# Shaping a nanobody against RNA polymerase subunit epsilon

Our target is epsilon, a small subunit of the DNA-directed RNA polymerase of Bacillus subtilis. The site we are looking at spans its beta strands, a helical stretch and the neighbouring loops.

Here is the target: MIYKVFYQEKADEVPVREKTDSLYIEGVSERDVRTKLKEKKFNIEFITPVDGAFLEYEQQSENFKVLEL

And here is the starting nanobody: EVQLLESGGGEVQPGGSLRLSCAASGFTISSYDMSWYRQAPGKQREWVSTIIRDGTTFYAESVKGRFTISRDNAKNTLYLQMSSLRAEDTAVYYCAALKYDDDSPSDYFGRIIAYWGQGTLVTVKP

Folding the sequences together gives this model.
């Protein structure tokens, strides 16, 4: 299943709730996704599954690219 | 600077209706993909609806037919018209603007930045 991860890239920055980066990654659960991203040391705000109409919208962007580890 | 301010939340009976507003400043909403997300107590934030630049709309299956996303470009404001509200629609609702960020290169080319409002609470009570 594809997950969209909202995060802040630099671990030493103060989190800013009104601005997040996002990426897409495949995983079997939210926990699996957090484990796969452990070495990146992101400050992860939240993770949400992307399916159905949500995936249909997200896939229209030329920037839709699933991160491969 | 991008700013988003949600309003219109409140308490409502099941089957009721509410209209949420998200006033934007620092950018023109018709130039961005604009979305609503929501977060129920104890749950992760989930996608609700999106209106893209050309006006095409997308809805989560759980709200399709009950919620309508729209925008008023003259007021630079995004709306979510909610009807046939249910207890499971109780959540804090967040407005989001999605920007492709070419100005901050990183190891993850093609980054999409999400700008968030502070949220507005919708409570559907029996």
């Amino acid at each position: 299943m594809i997950y969209k991860v909202f995060y802040q890239e630099k671990a030493d920055e103060v989190p800013v709730r009104e601005k997040t980066d996002s990426l897409y990654i495949e995983g079997v659960s939210e926990r699996d996704v957090r484990t796969k991203l452990k070495e990146k040391k992101f400050n992860i705000e939240f993770i949400t599954p992307v399916d159905g109409a949500f995936l249909e919208y997200e896939q229209q962007s030329e920037n839709f690219k699933v991160l491969e580890l | 600077e991008v700013q988003l301010l949600e309003s219109g939340g409140g308490e409502v009976q099941p089957g009721g209706s509410l209209r949420l507003s998200c006033a934007a400043s620092g950018f023109t909403i018709s130039s961005y993909d604009m979305s609503w997300y929501r977060q129920a107590p104890g749950k992760q934030r989930e996608w609700v609806s999106t209106i893209i630049r050309d006006g095409t709309t997308f809805y989560a299956e759980s709200v399709k037919g009950r919620f309508t996303i729209s925008r008023d470009n003259a007021k630079n404001t995004l709306y979510l018209q909610m009807s046939s509200l249910r207890a499971e629609d109780t959540a804090v609702y967040y407005c989001a603007a999605l920007k492709y960020d070419d100005d901050s290169p990183s190891d993850y080319f093609g980054r999409i930045i999400a700008y968030w409002g502070q949220g507005t609470l919708v409570t559907v009570k029996p």

All the structures and outcomes we discuss are predictions, and none rests on a binding measurement. Numbering runs sequentially along each chain, without an antibody scheme.

At the start, the binder's CDR3 loop pairs backbone to backbone with target Thr20 and Ser22. CDR1 and CDR2 gather around Tyr57 on a target helix, and the framework covers target Phe6, Phe46 and Phe54. Each design is made from, and compared with, the best so far, which we call the template. Mutated residues are always the binder's, and the residues they touch are the target's.

## CDR3 and the target's strands

We begin with Y108L and Y115Q. Tyr108 hydrogen-bonds to target Lys40 and lies against Phe42 and Leu67, while Tyr115 rests on Lys19. The design underperforms in silico. It yields no reliable pose, so we can only suspect that the lost aromatic surface matters.

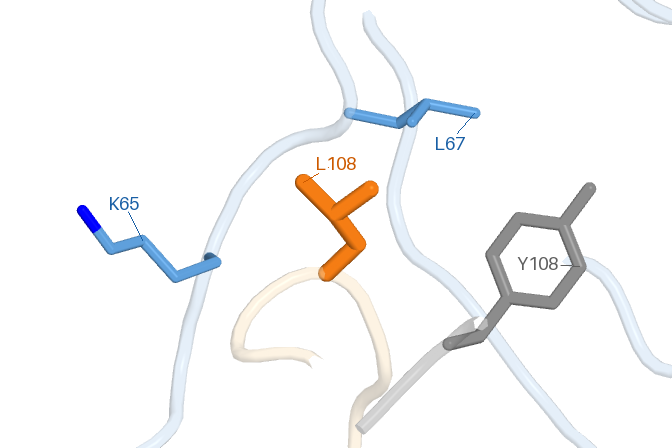
Y108L near target Lys65 and Leu67, with the old binder laid onto the new pose, the old side chain gray, the new one orange and target residues blue. These views use one predicted model apiece and draw its polar contacts as dashes; a bond that most other predictions lack is treated as absent in the text.

Next come F58N, G110A and I113T. Phe58 covers target Glu56, Tyr57 and Gln60, Gly110 grazes Asn63, and Ile113 meets Lys19. This combination comes out behind in the prediction, with a placement too uncertain to tell us which mutation is responsible.

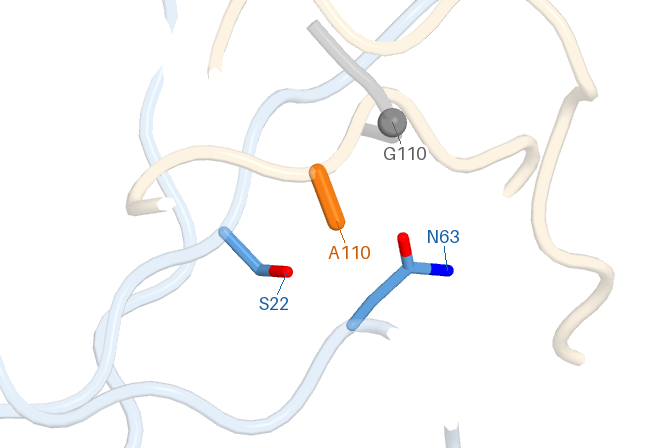
G110A near target Ser22 and Asn63, with the old binder overlaid on the new pose.

Now take Y100L and Y108W, which replace the tyrosines on target Asn63 and Lys40, respectively. The prediction is about level, and we keep the template. Leu100 still touches Asn63, and Trp108 adds Leu23 but gives up the Lys40 hydrogen bond. Binder Asp33 also loses its bond to target Tyr57, so gains and losses may cancel.

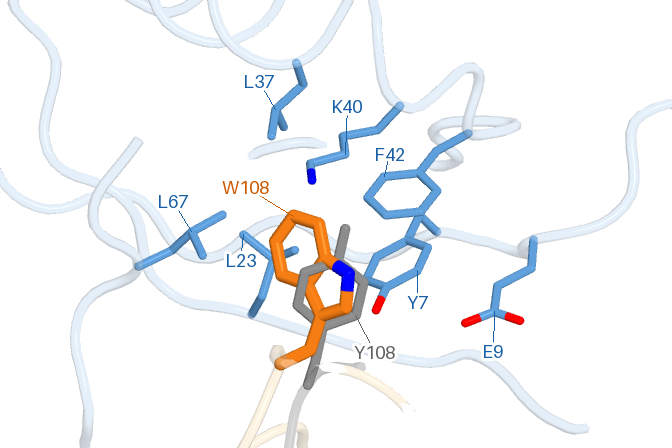
Y108W among target Leu23, Lys40, Phe42 and Leu67.

F58S with A114D changes the ring on the target helix and the alanine that touches Phe6 while pairing with the Thr20 backbone. The pair is expected to reduce affinity. There is no dependable pose, though removing a ring and placing a charge beside Phe6 could both be costly.

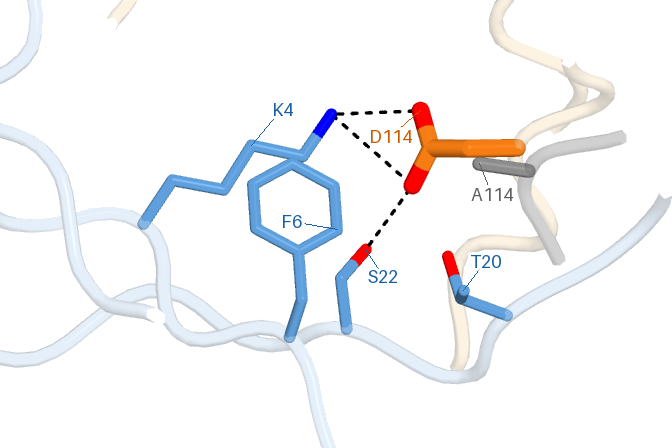
A114D beside target Lys4, Phe6, Thr20 and Ser22.

## Around target Tyr57 and Phe6

T50V, I52M and F58N all alter CDR2 residues that lean on target Tyr57. Together they are predicted to destabilize the complex. The new contacts are unresolved, but the fit around that tyrosine may be disturbed.

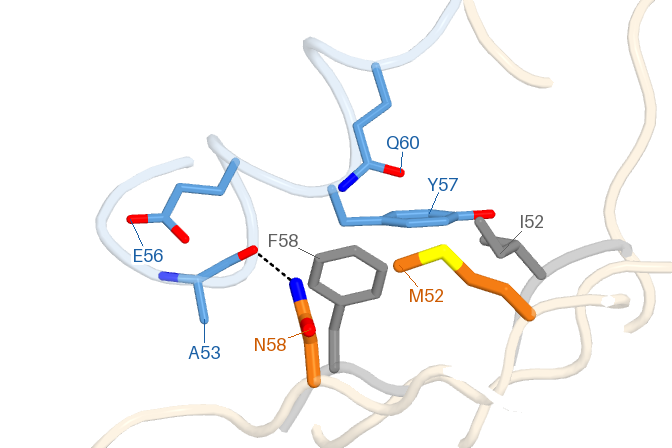
F58N and I52M by target Ala53, Glu56, Tyr57 and Gln60.

What about T50Y with S106K? Thr50 sits against target Tyr57, and Ser106 only brushes Glu9. This design underperforms in silico. Crowding at position 50 is conceivable, but we have no trustworthy geometry to check.

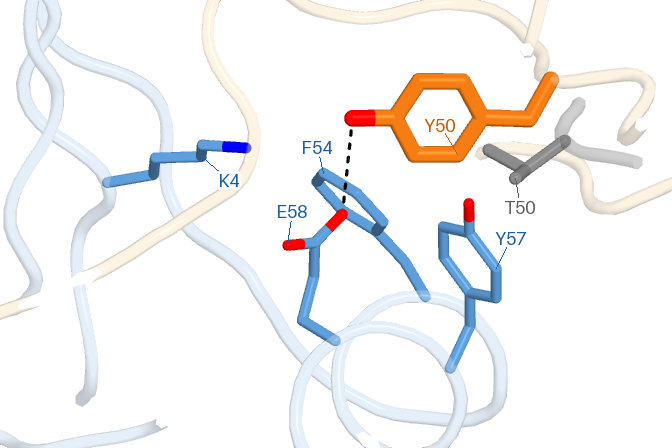
T50Y near target Lys4, Phe54, Tyr57 and Glu58.

F58K and A114L return us to the ring over target Tyr57 and the alanine on Phe6. The design comes out far behind in the prediction, without a well-defined pose. Target Glu56 might seem to invite a lysine, but any attraction is apparently insufficient here.

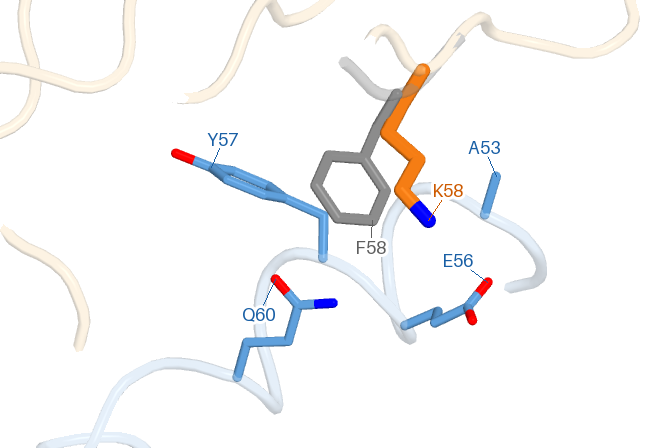
F58K by target Ala53, Glu56, Tyr57 and Gln60.

The next design changes those same positions with F58N and A114L, and adds L98W at a leucine touching target Tyr57. It is expected to reduce affinity sharply. Again the binder has no clear placement. Both large setbacks contain Leu114, but both also lack Phe58, so we cannot separate the causes.

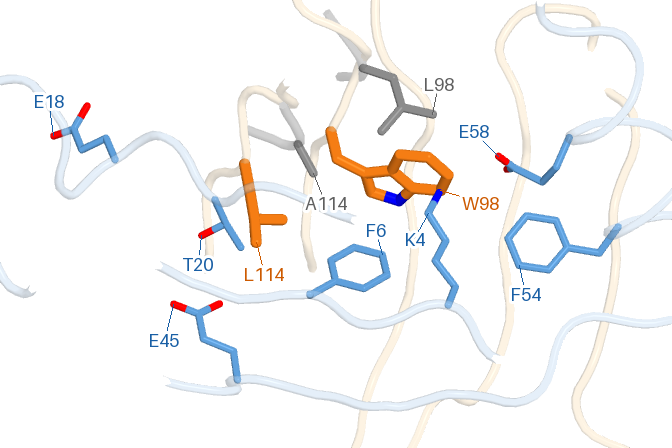
A114L and L98W near target Lys4, Phe6, Thr20 and Phe54.

Now consider I52T, at the isoleucine on target Tyr57, with A114Y, at the alanine on Phe6. The design roughly ties in silico and is not carried forward. Thr52 keeps the Tyr57 contact. Tyr114 retains the alanine's contacts, reaches Ser22 and hydrogen-bonds to Lys4, so there is room for a large residue. Losses elsewhere, including binder Phe58's contact with target Gln60, may offset this.

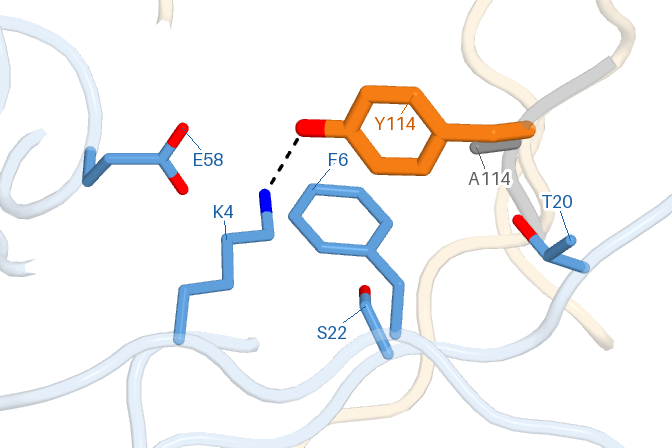
A114Y among target Lys4, Phe6, Thr20 and Ser22.

## The paired strand and the helix

A114Y appears again, now with I112S. Ala114 lies on target Phe6, while Ile112 pairs with the Ser22 backbone and leans on Asn63. This design outperforms the template in silico, and both mutations are carried forward.

Tyr114 again reaches Lys4, and Ser112 keeps the pairing while hydrogen-bonding to Asn63. The backbones of binder Gly110 and Arg111 gain bonds to target Lys65 and Asn63, respectively. A small polar residue may let the loop settle closer, although we never see I112S alone.

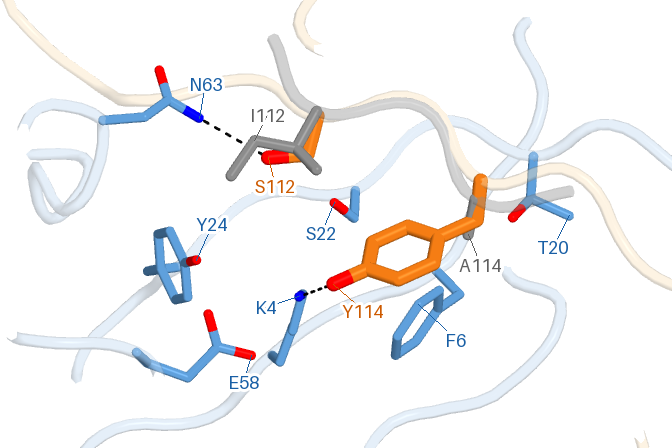
A114Y and I112S with target Lys4, Phe6, Ser22 and Asn63.

On this template we try I52T and F58W. Ile52 touches target Tyr57, and Phe58 now covers just Glu56 and Tyr57. The pair is predicted to stabilize the complex, and it becomes our template. Thr52 stays on Tyr57, while Trp58 spans Glu56, Tyr57 and Gln60. The broader ring plausibly covers the helix better, though the threonine may contribute too.

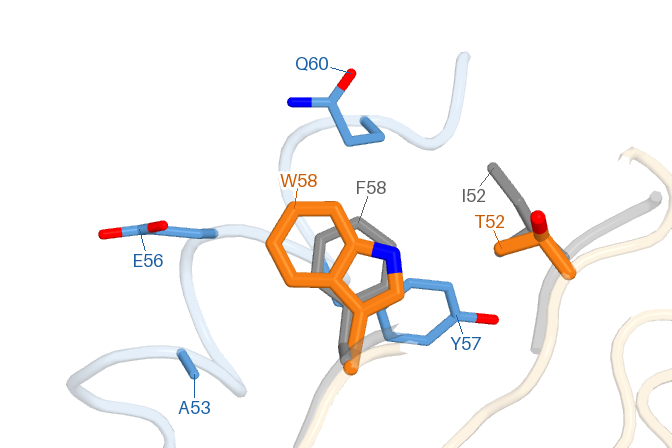
F58W and I52T against target Glu56, Tyr57 and Gln60.

Next are D33W, Y59D and S112T. Asp33 hydrogen-bonds to target Tyr57, Tyr59 skims Ala53, and Ser112 pairs with Ser22. In the prediction, this design comes out behind. Thr112 preserves the pairing and bonds to Asn63, and Asp59 remains peripheral. Trp33 touches Tyr57 and Ser61 without the old hydrogen bond, and binder Thr52 leaves Tyr57, so the cost may lie around that tyrosine.

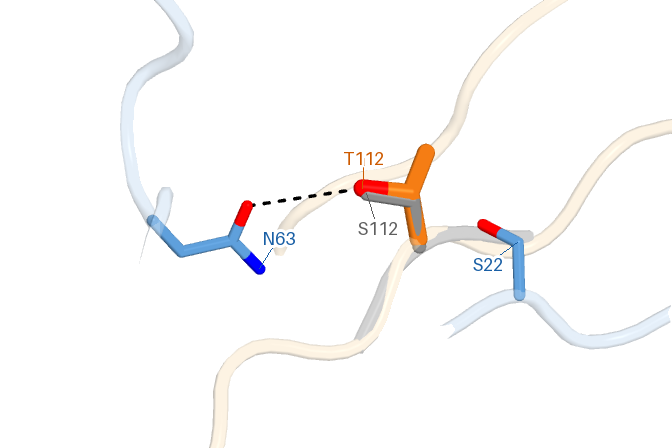
S112T beside target Ser22 and Asn63.

W58L and G110L replace the tryptophan across the target helix and the glycine paired with the Lys65 backbone. The design underperforms by a wide margin in silico. Leu58 holds only Tyr57. Leu110 meets Glu62 and Asn63 in place of Lys65, and binder Phe109 comes off target Leu23 and Leu67. Both regions probably suffer.

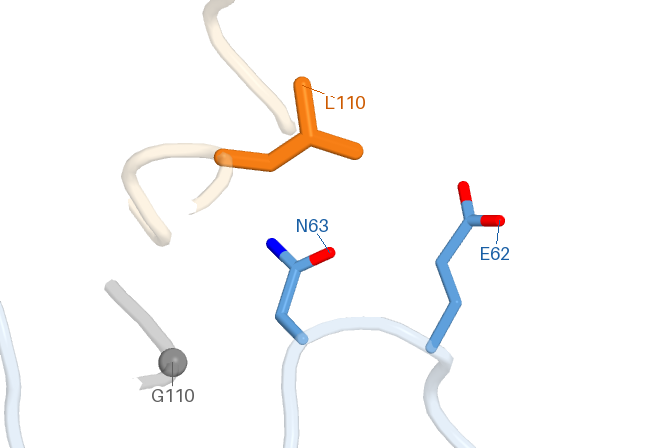
G110L near target Glu62 and Asn63, with the old binder overlaid on the new pose.

## The middle of CDR3 and the CDR2 contacts

Consider P105N with I113L. Pro105 has no lasting contact with the target, and Ile113 rests on Lys19. These mutations are expected to reduce affinity. Leu113 still meets Lys19, but the pose shifts: binder Phe109 loses target Leu23 and Leu67, and binder Gly110 loses its bond to Lys65. Perhaps the rigid proline or the beta-branched isoleucine helps shape the loop.

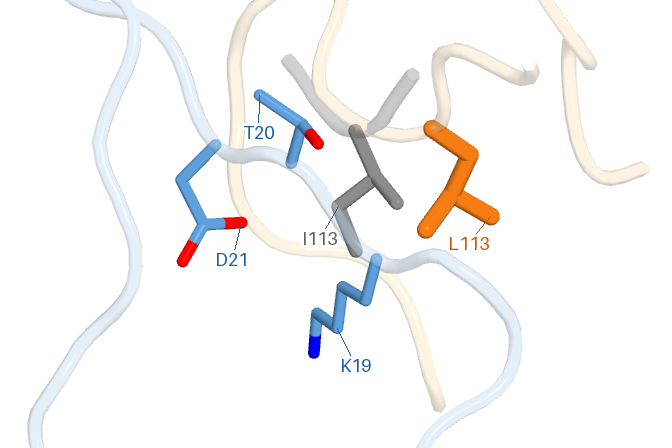
I113L alongside target Lys19, Thr20 and Asp21.

Then we have W58N, D107Y and F109Y. Trp58 spans the target helix, Asp107 grazes Lys65, and Phe109 lies on Leu23 and Leu67. The set is predicted to destabilize the complex greatly. Asn58 retains only Tyr57, Tyr107 finds no steady partner, and Tyr109 moves to Lys65. Reduced coverage of both the helix and the leucines is a likely explanation.

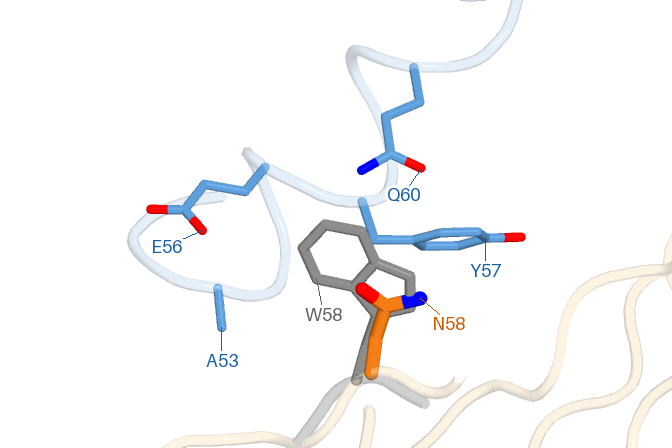
W58N by target Ala53, Glu56, Tyr57 and Gln60.

P105D, D107Q and S112Y change the proline with no steady partner, the aspartate near target Lys65 and the serine paired with Ser22. The result underperforms in silico. Asp105 sits near the like-charged Glu9, and Gln107 hardly engages. Tyr112 bonds to Tyr24 but loses the Ser22 pairing, and binder Arg111 loses its salt bridge to target Asp21. Charge repulsion and a disturbed strand could each contribute.

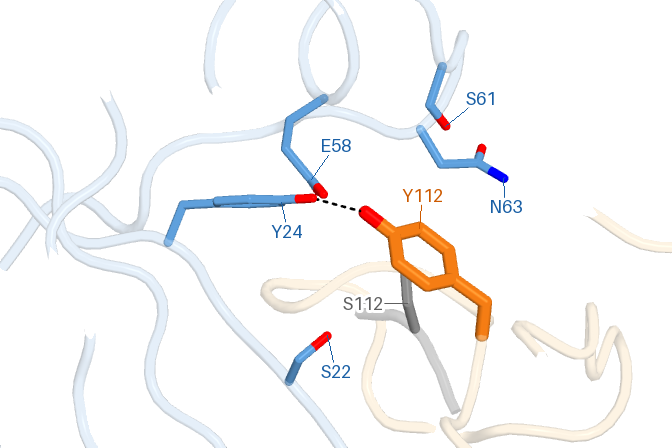
S112Y among target Ser22, Tyr24, Ser61 and Asn63.

Now take L98M, D107E and F109P. In this template Leu98 only brushes target Tyr57, Asp107 skims Lys65, and Phe109 covers Leu23 and Leu67. The design comes out ahead in the prediction, and all three mutations join the template.

Met98 remains marginal, and Glu107 makes no persistent contact. Pro109 lies against Lys65 and Leu67, while binder Tyr108 settles onto target Leu23, Lys40 and Phe42. Proline may hold the loop in a shape that presents this tyrosine, outweighing the loss of binder Gly110's bond to Lys65, but its effect is not isolated.

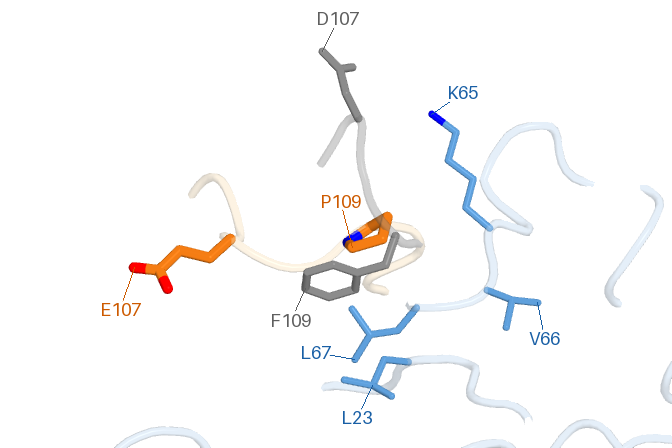
F109P and D107E near target Leu23, Lys65 and Leu67.

T52W with W58S moves the tryptophan within CDR2, where Thr52 touches target Tyr57 and Trp58 covers Glu56, Tyr57 and Gln60. The exchange is predicted to destabilize the complex. Trp52 reaches Phe54, Tyr57 and Glu58, but Ser58 touches only Ala53. Binder Asp33 leaves Tyr57 and approaches the like-charged target Glu58. A ring at 52 seems not to substitute for one at 58.

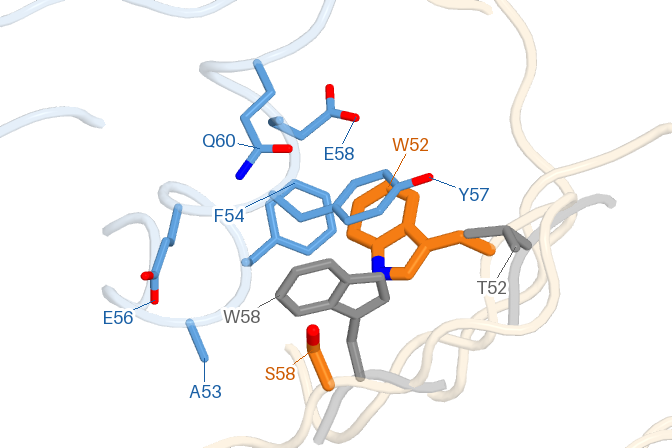
W58S and T52W with target Ala53, Phe54, Tyr57 and Glu58.

W58M and G110W alter that same helix-covering tryptophan and the glycine whose backbone now bonds to target Asn63. A large reduction in affinity is expected. Met58 touches Phe54 and Tyr57, leaving Glu56 and Gln60. Trp110 reaches Leu23, Lys65 and Leu67 without the Asn63 bond, and binder Asp33 again loses Tyr57. The added packing apparently cannot repay these losses.

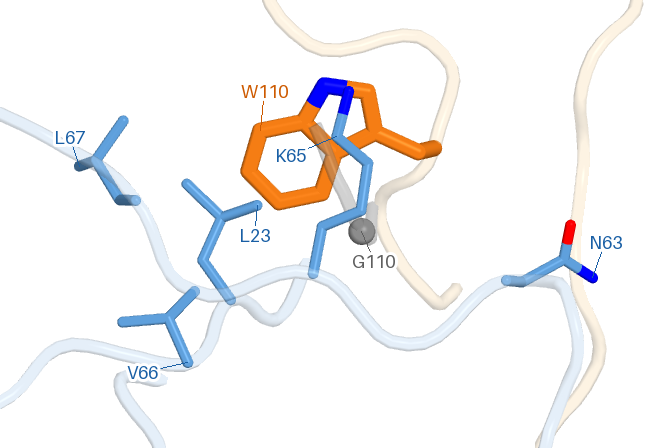
G110W among target Leu23, Asn63, Lys65 and Leu67.

## The whole interface

The best design overall carries I52T, F58W, L98M, D107E, F109P, I112S and A114Y. It far outperforms the starting nanobody in silico, and its interface is predicted with moderate confidence.

Here is its sequence: EVQLLESGGGEVQPGGSLRLSCAASGFTISSYDMSWYRQAPGKQREWVSTITRDGTTWYAESVKGRFTISRDNAKNTLYLQMSSLRAEDTAVYYCAAMKYDDDSPSEYPGRSIYYWGQGTLVTVKP

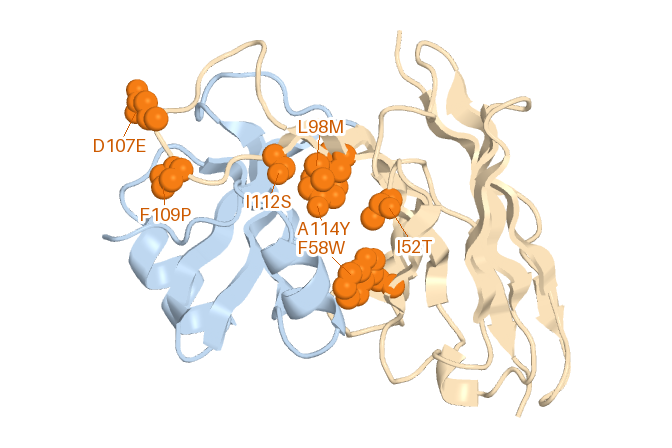
The final complex, with the target pale blue, the binder pale orange and side chains that differ from the start as orange spheres.

So what does this target want from a binder? On its helix, the predictions favor a broad aromatic at binder position 58, with Asp33 hydrogen-bonding to target Tyr57 and compact residues at 50 and 52. Every design with a nonaromatic residue at 58 falls behind, though always alongside other mutations.

Along the strand, they favor keeping binder positions 112, 114 and 116 paired with the backbones of target Ser22, Thr20 and Glu18. That goes with a small polar serine at 112, a tyrosine at 114 reaching target Lys4 and Phe6, and binder Arg111 opposite target Asp21.

Over the target's Leu23, Phe42 and Leu67 patch, the favored loop has an aromatic at 108, followed by proline and glycine. The binder's framework aromatics Tyr37, Trp47 and Trp116 cover target Phe6, Phe46 and Phe54, although no mutation tests them.

As for what to avoid, the predictions lean against bulk at binder positions 110 and 112, leucine or aspartate at 114, and acidic residues close to target Glu9 or Glu58. These are inferences from combined mutations, but they suggest that new contacts help most when the helix stays covered and the strand stays paired.